# Fitting a minibinder to a PTS EIIB type-3 domain

The surface this binder covers is a patch of helices and loops, where exposed methionine, alanine and aromatic side chains lie beside arginine, histidine and glutamine. It belongs to a PTS EIIB type-3 domain-containing protein from Bacillota. All structures and binding outcomes here are computed predictions, and none comes from an experiment.

Target sequence: MKAIILCSWGATSSSLAKNVNDEAKKQNIDLEVDAGSTIDFKKKANNYDVALLEPQIRHLKKEIEEIGEKHNVKIDLIDMQAFATFNGKKVLDQILNLFKK

Starting binder, 74 residues: SRPEARRIAREARRIARRMTRAQIREALGAMMDDDDIDRLFRLLDGAERAGNRATEDAALVMMHEPLVNYAANN

Co-folded model of the target and the binder:
């Protein structure tokens, strides 16, 4: 399973993605999480099962959902508290719940 | 990255210093409902009291775009 965390300019997504990857390894879950921009996602959407938007780019959610529908990528907005505290475990749970759907 | 996030957070703080909490809520309302605004204020206030710079910066990053837009229009 492959996921991406999206932000405007890569400001915070790398740190959160690392924490999610570390938690997935700890739980022995087959998941790789990338960090990137919405531009990267538009070019590479086929590579992902799940894409999560950081809360500060919520205004792009509809646009990203339209792309996700075309490429079978499940889309959601990262929980605000999980983002603010860099909580890799909560974000991992969010990704897994989306993938099950 | 963290340096880029810190720069964005500093700009948000500079704008917010010139605003009342009511004006900040008005700016955030363009993108967030009241429950999310309340959560964001609690996260920011808690991070400041705890000296948690990373969480404080993350909260300010979430505020940045609506604050910039508000300042540009007011």
């Amino acid at each position: 399973m492959k996921a991406i965390i999206l932000c405007s300019w890569g400001a915070t997504s790398s740190s959160l993605a690392k924490n999610v990857n570390d938690e997935a390894k700890k739980q022995n879950i087959d998941l790789e999480v990338d960090a990137g921009s919405t531009i990267d996602f538009k070019k590479k959407a086929n590579n992902y099962d799940v894409a999560l938007l950081e809360p500060q780019i919520r205004h792009l959610k509809k646009e990203i959902e339209e792309i996700g529908e075309k490429h079978n990528v499940k889309i959601d907005l990262i929980d605000m508290q999980a983002f603010a505290t860099f909580n890799g475990k909560k974000v991992l749970d969010q990704i897994l719940n989306l993938f099950k759907k | 990255s963290r340096p880029e996030a810190r720069r964005i957070a500093r700009e948000a703080r500079r704008i917010a210093r010139r605003m009342t909490r009511a004006q900040i809520r008005e700016a955030l309302g363009a993108m967030m409902d009241d429950d999310d605004i309340d959560r964001l204020f609690r996260l920011l206030d808690g991070a400041e009291r705890a000296g948690n710079r990373a969480t404080e910066d993350a909260a300010l990053v979430m505020m940045h775009e609506p604050l910039v837009n508000y300042a540009a229009n007011n």

The binder lays helix 3 against the target's R58, M80, Q81 and A84, while helix 4 reaches the target's P55, Q56 and the stretch from M80 to F86. Each candidate makes one mutation in the running best binder and is compared with it.

## Helix 3 and the loop before it

What does M32→Y do to complex formation? The complex is predicted to be favoured. From the loop before helix 3, methionine only grazes the target's R58, whereas tyrosine rests against both R58 and M80. A broad ring plausibly suits both the flat end of arginine and the nonpolar chain of methionine. Y32 joins the running best.

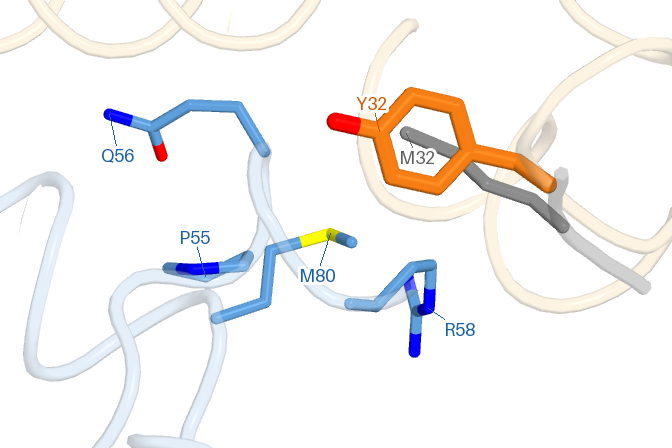
M32→Y, with the old side chain gray, the new one orange and target residues P55, Q56, R58 and M80 blue. These views use one predicted model apiece and draw its polar contacts as dashes; only those that persist from model to model count as bonds in the text.

What happens to affinity when L40→F is introduced? Predicted affinity falls sharply, so L40 stays. This helix 3 leucine sits against the target's M80, and with phenylalanine no reliable bound arrangement emerges. The space may be too tight for a rigid ring.

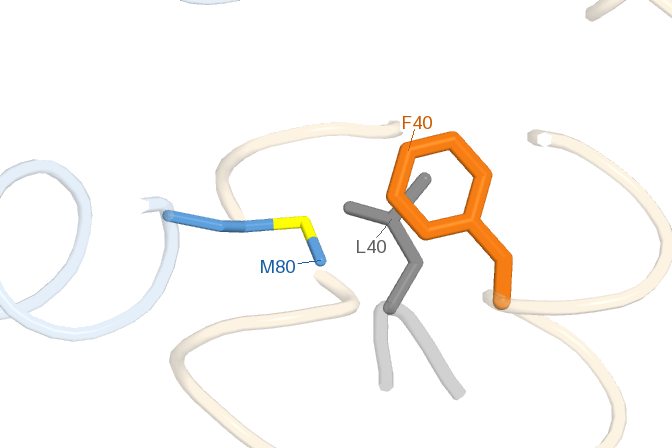
L40→F beside the target's M80.

Is R39→Y likely to hurt the interaction? Yes, it is predicted to, and R39 remains. Arginine on helix 3 hardly reaches the target's M80, while tyrosine lies against both M80 and Q81. These contacts do not explain the loss, a reminder that touching more of the target need not help.

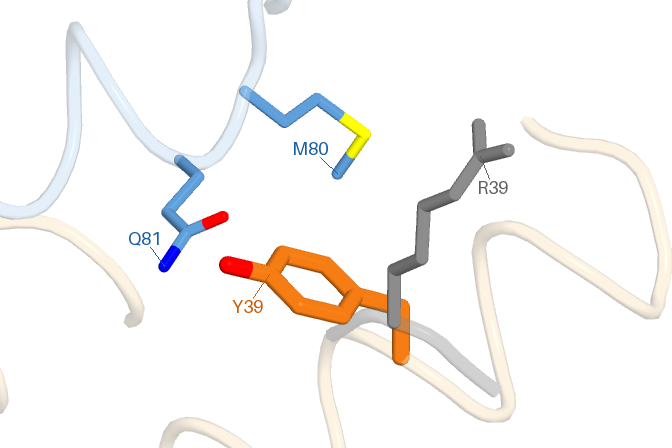
R39→Y with the target's M80 and Q81.

## The binder's N-terminus

How does S1→V change binding? It leaves predicted binding about as is, and S1 is retained. A hydrogen bond between the serine's backbone and that of the target's A11 gives way to glancing contacts with the target's S15 and F86. The chain end may be too mobile for either arrangement to matter much.

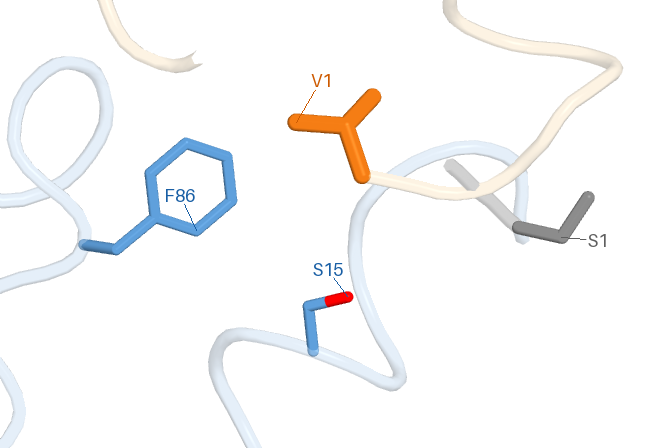
S1→V near the target's S15 and F86, with the old binder laid onto the new pose.

## Around the target's R58, M80 and A84

What would you predict for complex formation with L43→Y? It is predicted to be essentially unaffected, so L43 stays. Either side chain reaches from helix 3 to the target's M80, Q81 and A84. Tyrosine adds a hydrogen bond to the backbone of Q81, and the binder's M62 gains contact with the target's A84. There seems to be room for a ring, but no clear reward.

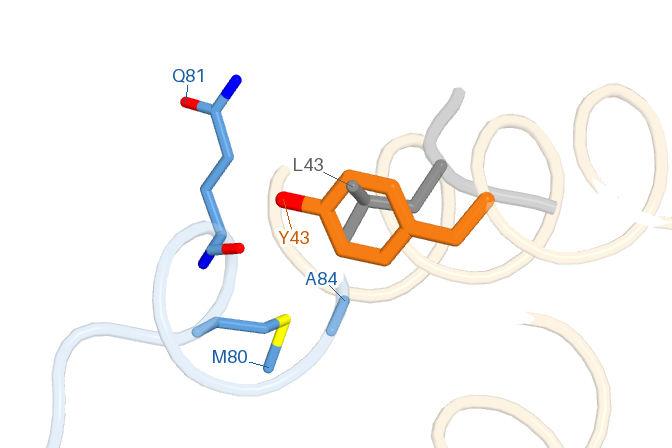
L43→Y with the target's M80, Q81 and A84.

Where does affinity go with R39→P? Computed affinity drops steeply, and the mutation is set aside. Arginine only brushes the target's M80, yet the proline candidate cannot be placed on the target with confidence. Proline lacks the backbone hydrogen that a helix uses for bonding, so it probably distorts helix 3.

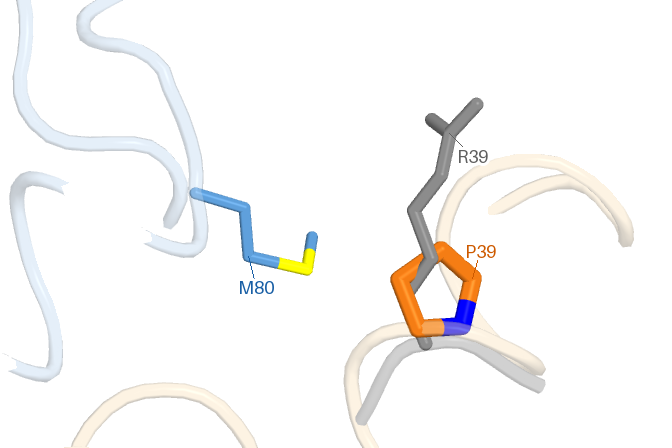
R39→P near the target's M80, with the candidate laid onto the earlier design's pose.

Would you expect Y32→D to harm the interaction? Yes, the predicted harm is severe, and Y32 stays. The ring that covered the target's R58 and M80 is gone, and no dependable complex is found. An acid near arginine may look attractive, but aspartate is probably too short and polar to replace that packing.

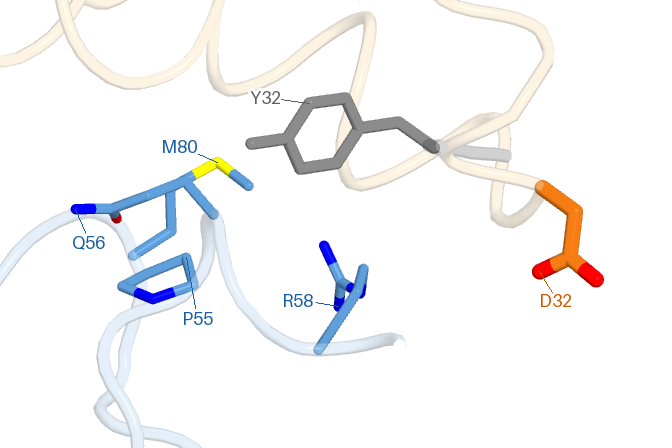
Y32→D laid onto the earlier design's pose, with the target's P55, Q56, R58 and M80.

How does L40→Y alter binding? It badly erodes predicted binding, so L40 is kept. Leucine's fit against the target's M80 gives way to an uncertain placement of the whole binder. Phenylalanine behaves the same way, which points to the ring's bulk more than to the hydroxyl.

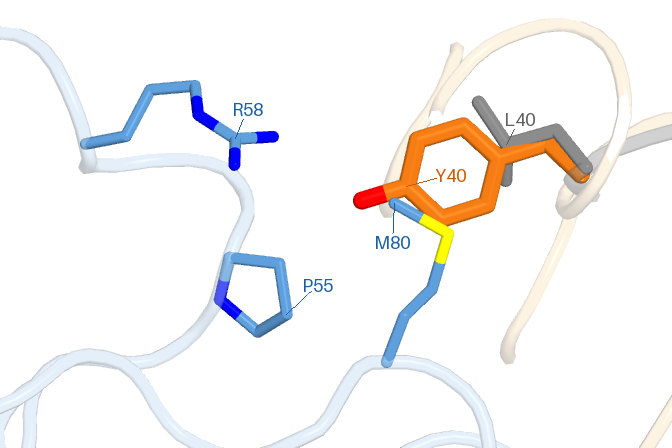
L40→Y laid onto the earlier design's pose, with the target's P55, R58 and M80.

How does complex formation fare with D36→Y? It is predicted to be strongly disfavoured, and D36 remains. This helix 3 aspartate forms a salt bridge with the target's R58 and also touches M80, while the tyrosine candidate has no convincing bound structure. Lost charge pairing and added bulk could both contribute.

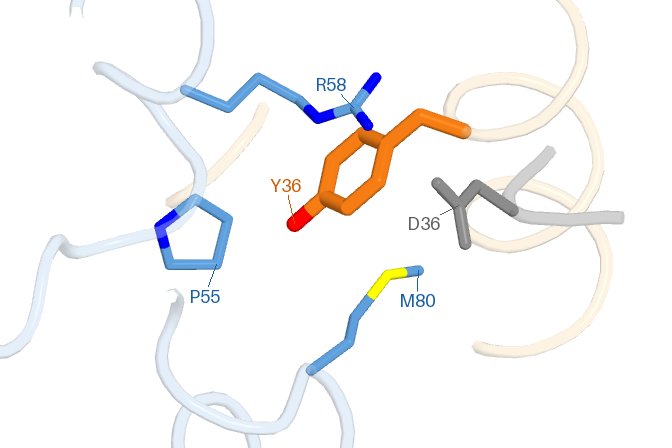
D36→Y with the target's P55, R58 and M80.

What becomes of affinity after Y32→I? Predicted affinity falls, and tyrosine keeps its place. Isoleucine only skims the target's R58 and no longer rests on M80. Next door, the binder's M31 trades the target's R58 for H59. Being hydrophobic is apparently not enough at position 32, where the ring's reach and flat face seem to count.

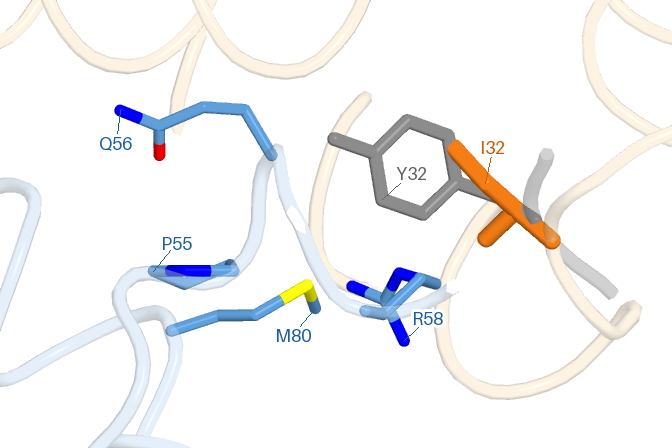
Y32→I with the target's P55, Q56, R58 and M80.

## The chain end near the target's F86

Could S1→L weaken the interaction? Probably not, as it is predicted to stay about the same. Leucine settles against the target's F86, replacing serine's backbone hydrogen bond to the target's A11. As with valine, a nonpolar contact from the chain end seems to bring little net gain, and S1 stays.

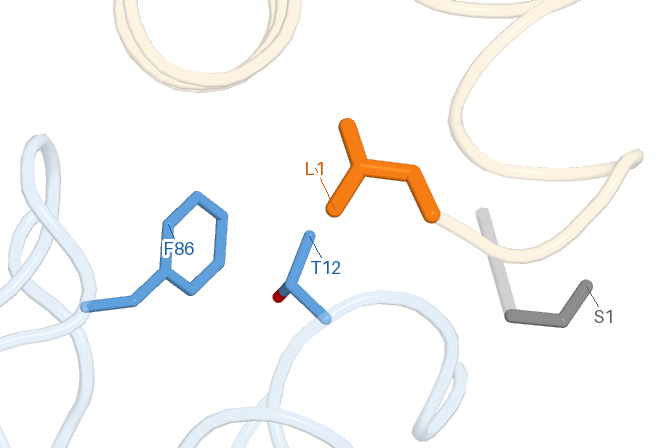
S1→L near the target's T12 and F86, with the old binder laid onto the new pose.

## From helix 3 back to helix 2

What does L43→R do to binding? It greatly erodes modelled binding, so L43 is retained. Leucine covers the target's M80, Q81 and A84, but arginine yields no trustworthy complex. Since the large tyrosine is tolerated, charge on this mostly nonpolar patch is a likelier cause than size.

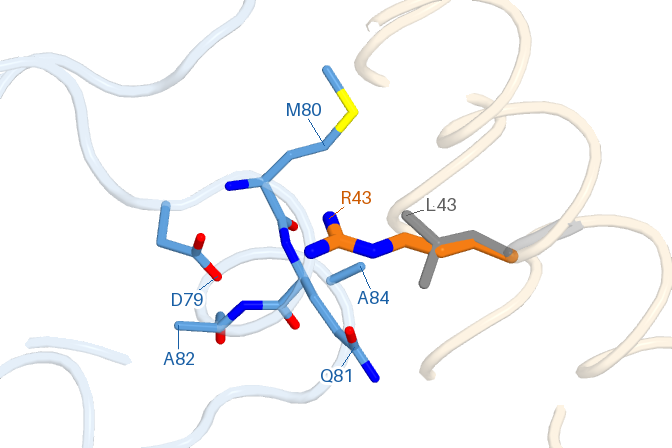
L43→R laid onto the earlier design's pose, with the target's D79, M80, Q81, A82 and A84.

What outcome for complex formation would you expect from Y32→E? It is predicted to be heavily disfavoured, and Y32 stays. Without tyrosine against the target's R58 and M80, the binder's position is unresolved. Glutamate reaches farther than aspartate yet also fares poorly, suggesting that extra length cannot make an acid stand in for the ring.

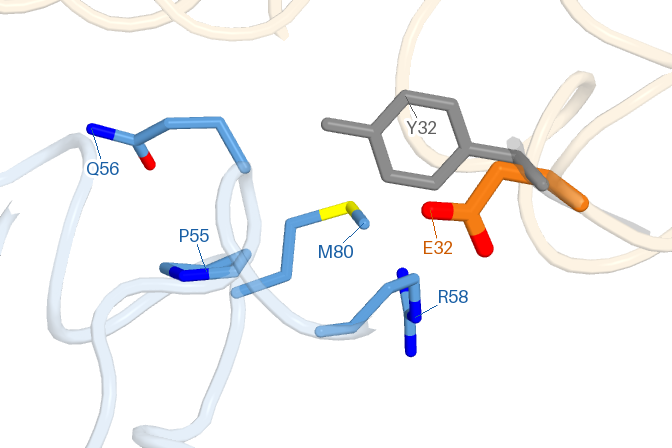
Y32→E laid onto the earlier design's pose, with the target's P55, Q56, R58 and M80.

How does affinity respond to M31→L? Predicted affinity rises. Methionine on helix 2 lies against the target's Q56 and R58, and leucine keeps both while adding H59. Even polar side chains offer surfaces to pack against, and a branched, less flexible residue may fit these more snugly. The running best now carries L31 and Y32.

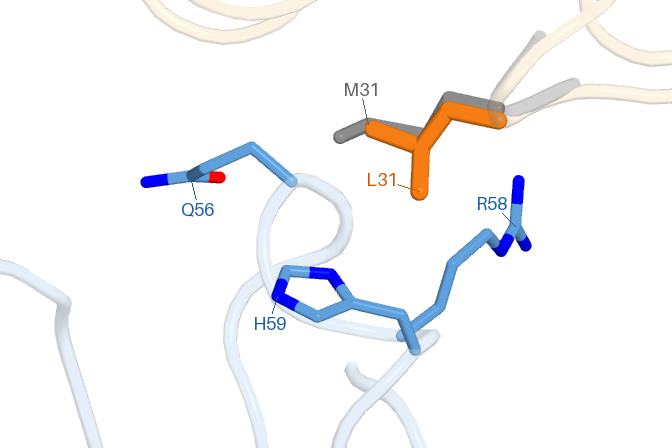
M31→L with the target's Q56, R58 and H59.

## The contact faces of helices 4 and 2

Is A59→T likely to damage the interaction? No, it is predicted to help, and T59 is carried forward. Alanine on helix 4 has no lasting contact with the target, and threonine just reaches the target's A84. It may fill a small gap, though so light a touch does not fully explain the gain.

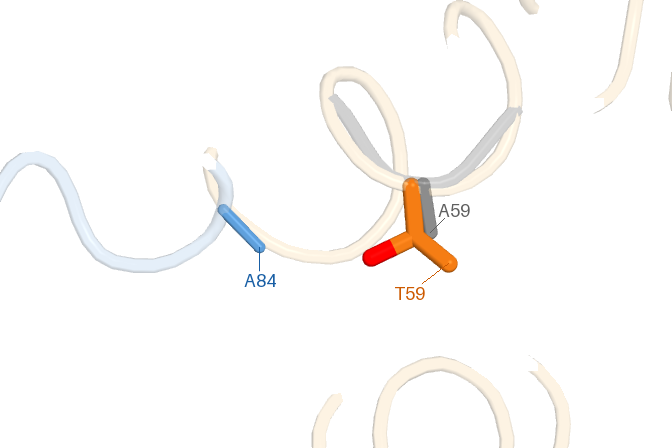
A59→T beside the target's A84.

Briefly, how does L31→N affect binding? It weakens predicted binding, so L31 stays. Leucine spans the target's Q56, R58 and H59, while asparagine makes only faint contact with R58. Although these neighbours are polar, a nonpolar surface appears to serve them better than a small amide does.

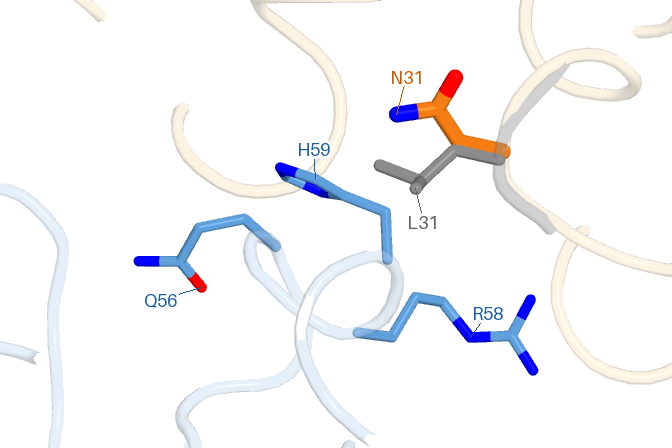
L31→N with the target's Q56, R58 and H59.

What follows for complex formation from M62→R? It is predicted to be far less favourable, and M62 is kept. This helix 4 methionine nestles among the target's P55, M80 and F83. Arginine instead hydrogen bonds to the target's T12 and the backbone of F83, and lies against F83, A84 and F86.

The whole binder shifts too. Its Y32 gains the target's Q56 and F83, and its D33 forms a salt bridge with the target's R58. However, its L31 and Y32 both lose their packing against R58, and its I8 leaves the target's W9. The new bonds apparently cannot make up for a vacated hydrophobic site and disturbed packing elsewhere.

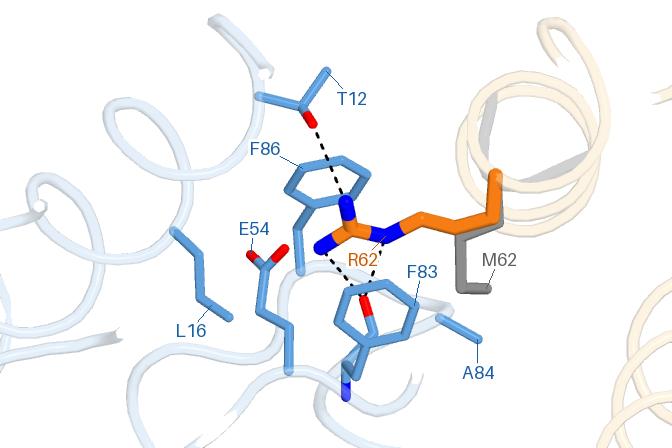
M62→R with the target's T12, L16, E54, F83, A84 and F86, the old binder laid onto the new pose.

What happens to affinity with V61→F? Predicted affinity holds roughly steady, and V61 remains. In the running best, this helix 4 valine touches the target's W9, whereas phenylalanine meets the target's T12 and Q56. One set of contacts seems to be exchanged for another of similar worth.

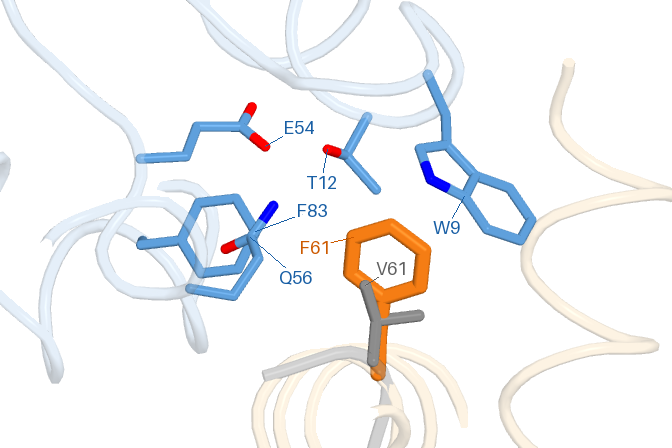
V61→F with the target's W9, T12, E54, Q56 and F83.

## Helix 3 over the target's M80

Would R39→L hurt the interaction? No, it is predicted to strengthen it, and L39 enters the running best. Leucine makes steady contact with the target's M80, which arginine scarcely reached, although the binder's L43 gives up its own contact there. Tyrosine also reaches M80 yet fares worse than arginine, so leucine's compact shape and liking for helices may be what matter.

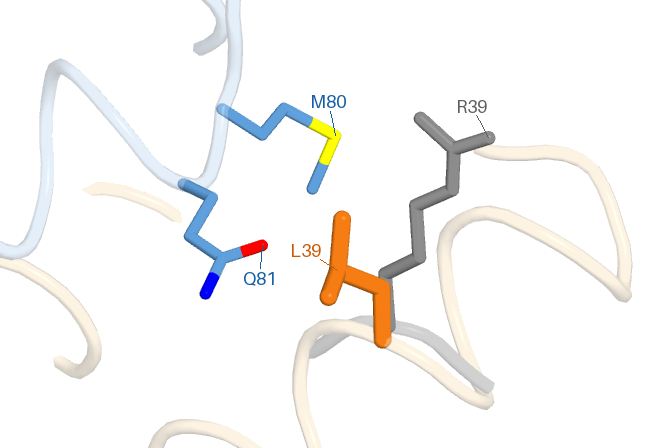
R39→L with the target's M80 and Q81.

## The whole interface

The best design overall combines M31→L, M32→Y, R39→L and A59→T. It is predicted to bind far better than the starting binder, and its interface is modelled with confidence.

Its sequence: SRPEARRIAREARRIARRMTRAQIREALGALYDDDDIDLLFRLLDGAERAGNRATEDATLVMMHEPLVNYAANN

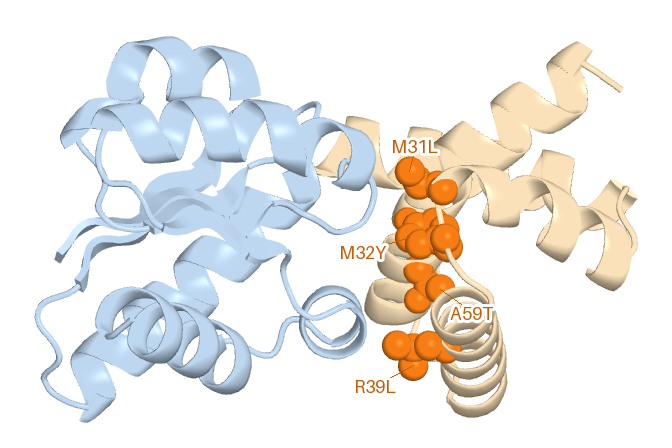
The final complex, with the target pale blue, the binder pale orange and the side chains that differ from the start as orange spheres.

The predictions favour a binder that surrounds the target's M80 with well-fitted, largely nonpolar side chains: leucines at 39 and 40, methionine at 62 and tyrosine at 32. At the target's R58, they favour a salt bridge from the binder's D36, together with packing from its Y32 and L31. Over the target's Q81 and A84, binder position 43 takes leucine or tyrosine, and threonine is preferred to alanine at 59.

Other binder contacts persist without being varied: I8 against the target's W9, A58 against the target's A84 and F86, and T55 hydrogen bonded to the backbone of A84. Binder positions 1 and 61 seem tolerant of the mutations tried.

The predictions argue most strongly against aromatic rings at binder position 40, acids at 32, arginine at 43 or 62, proline at 39 and tyrosine in place of D36. Asparagine at 31, isoleucine at 32 and tyrosine at 39 carry smaller but clear predicted costs. Overall, they favour side chains that fit the space while preserving the existing salt bridge and the packing around it.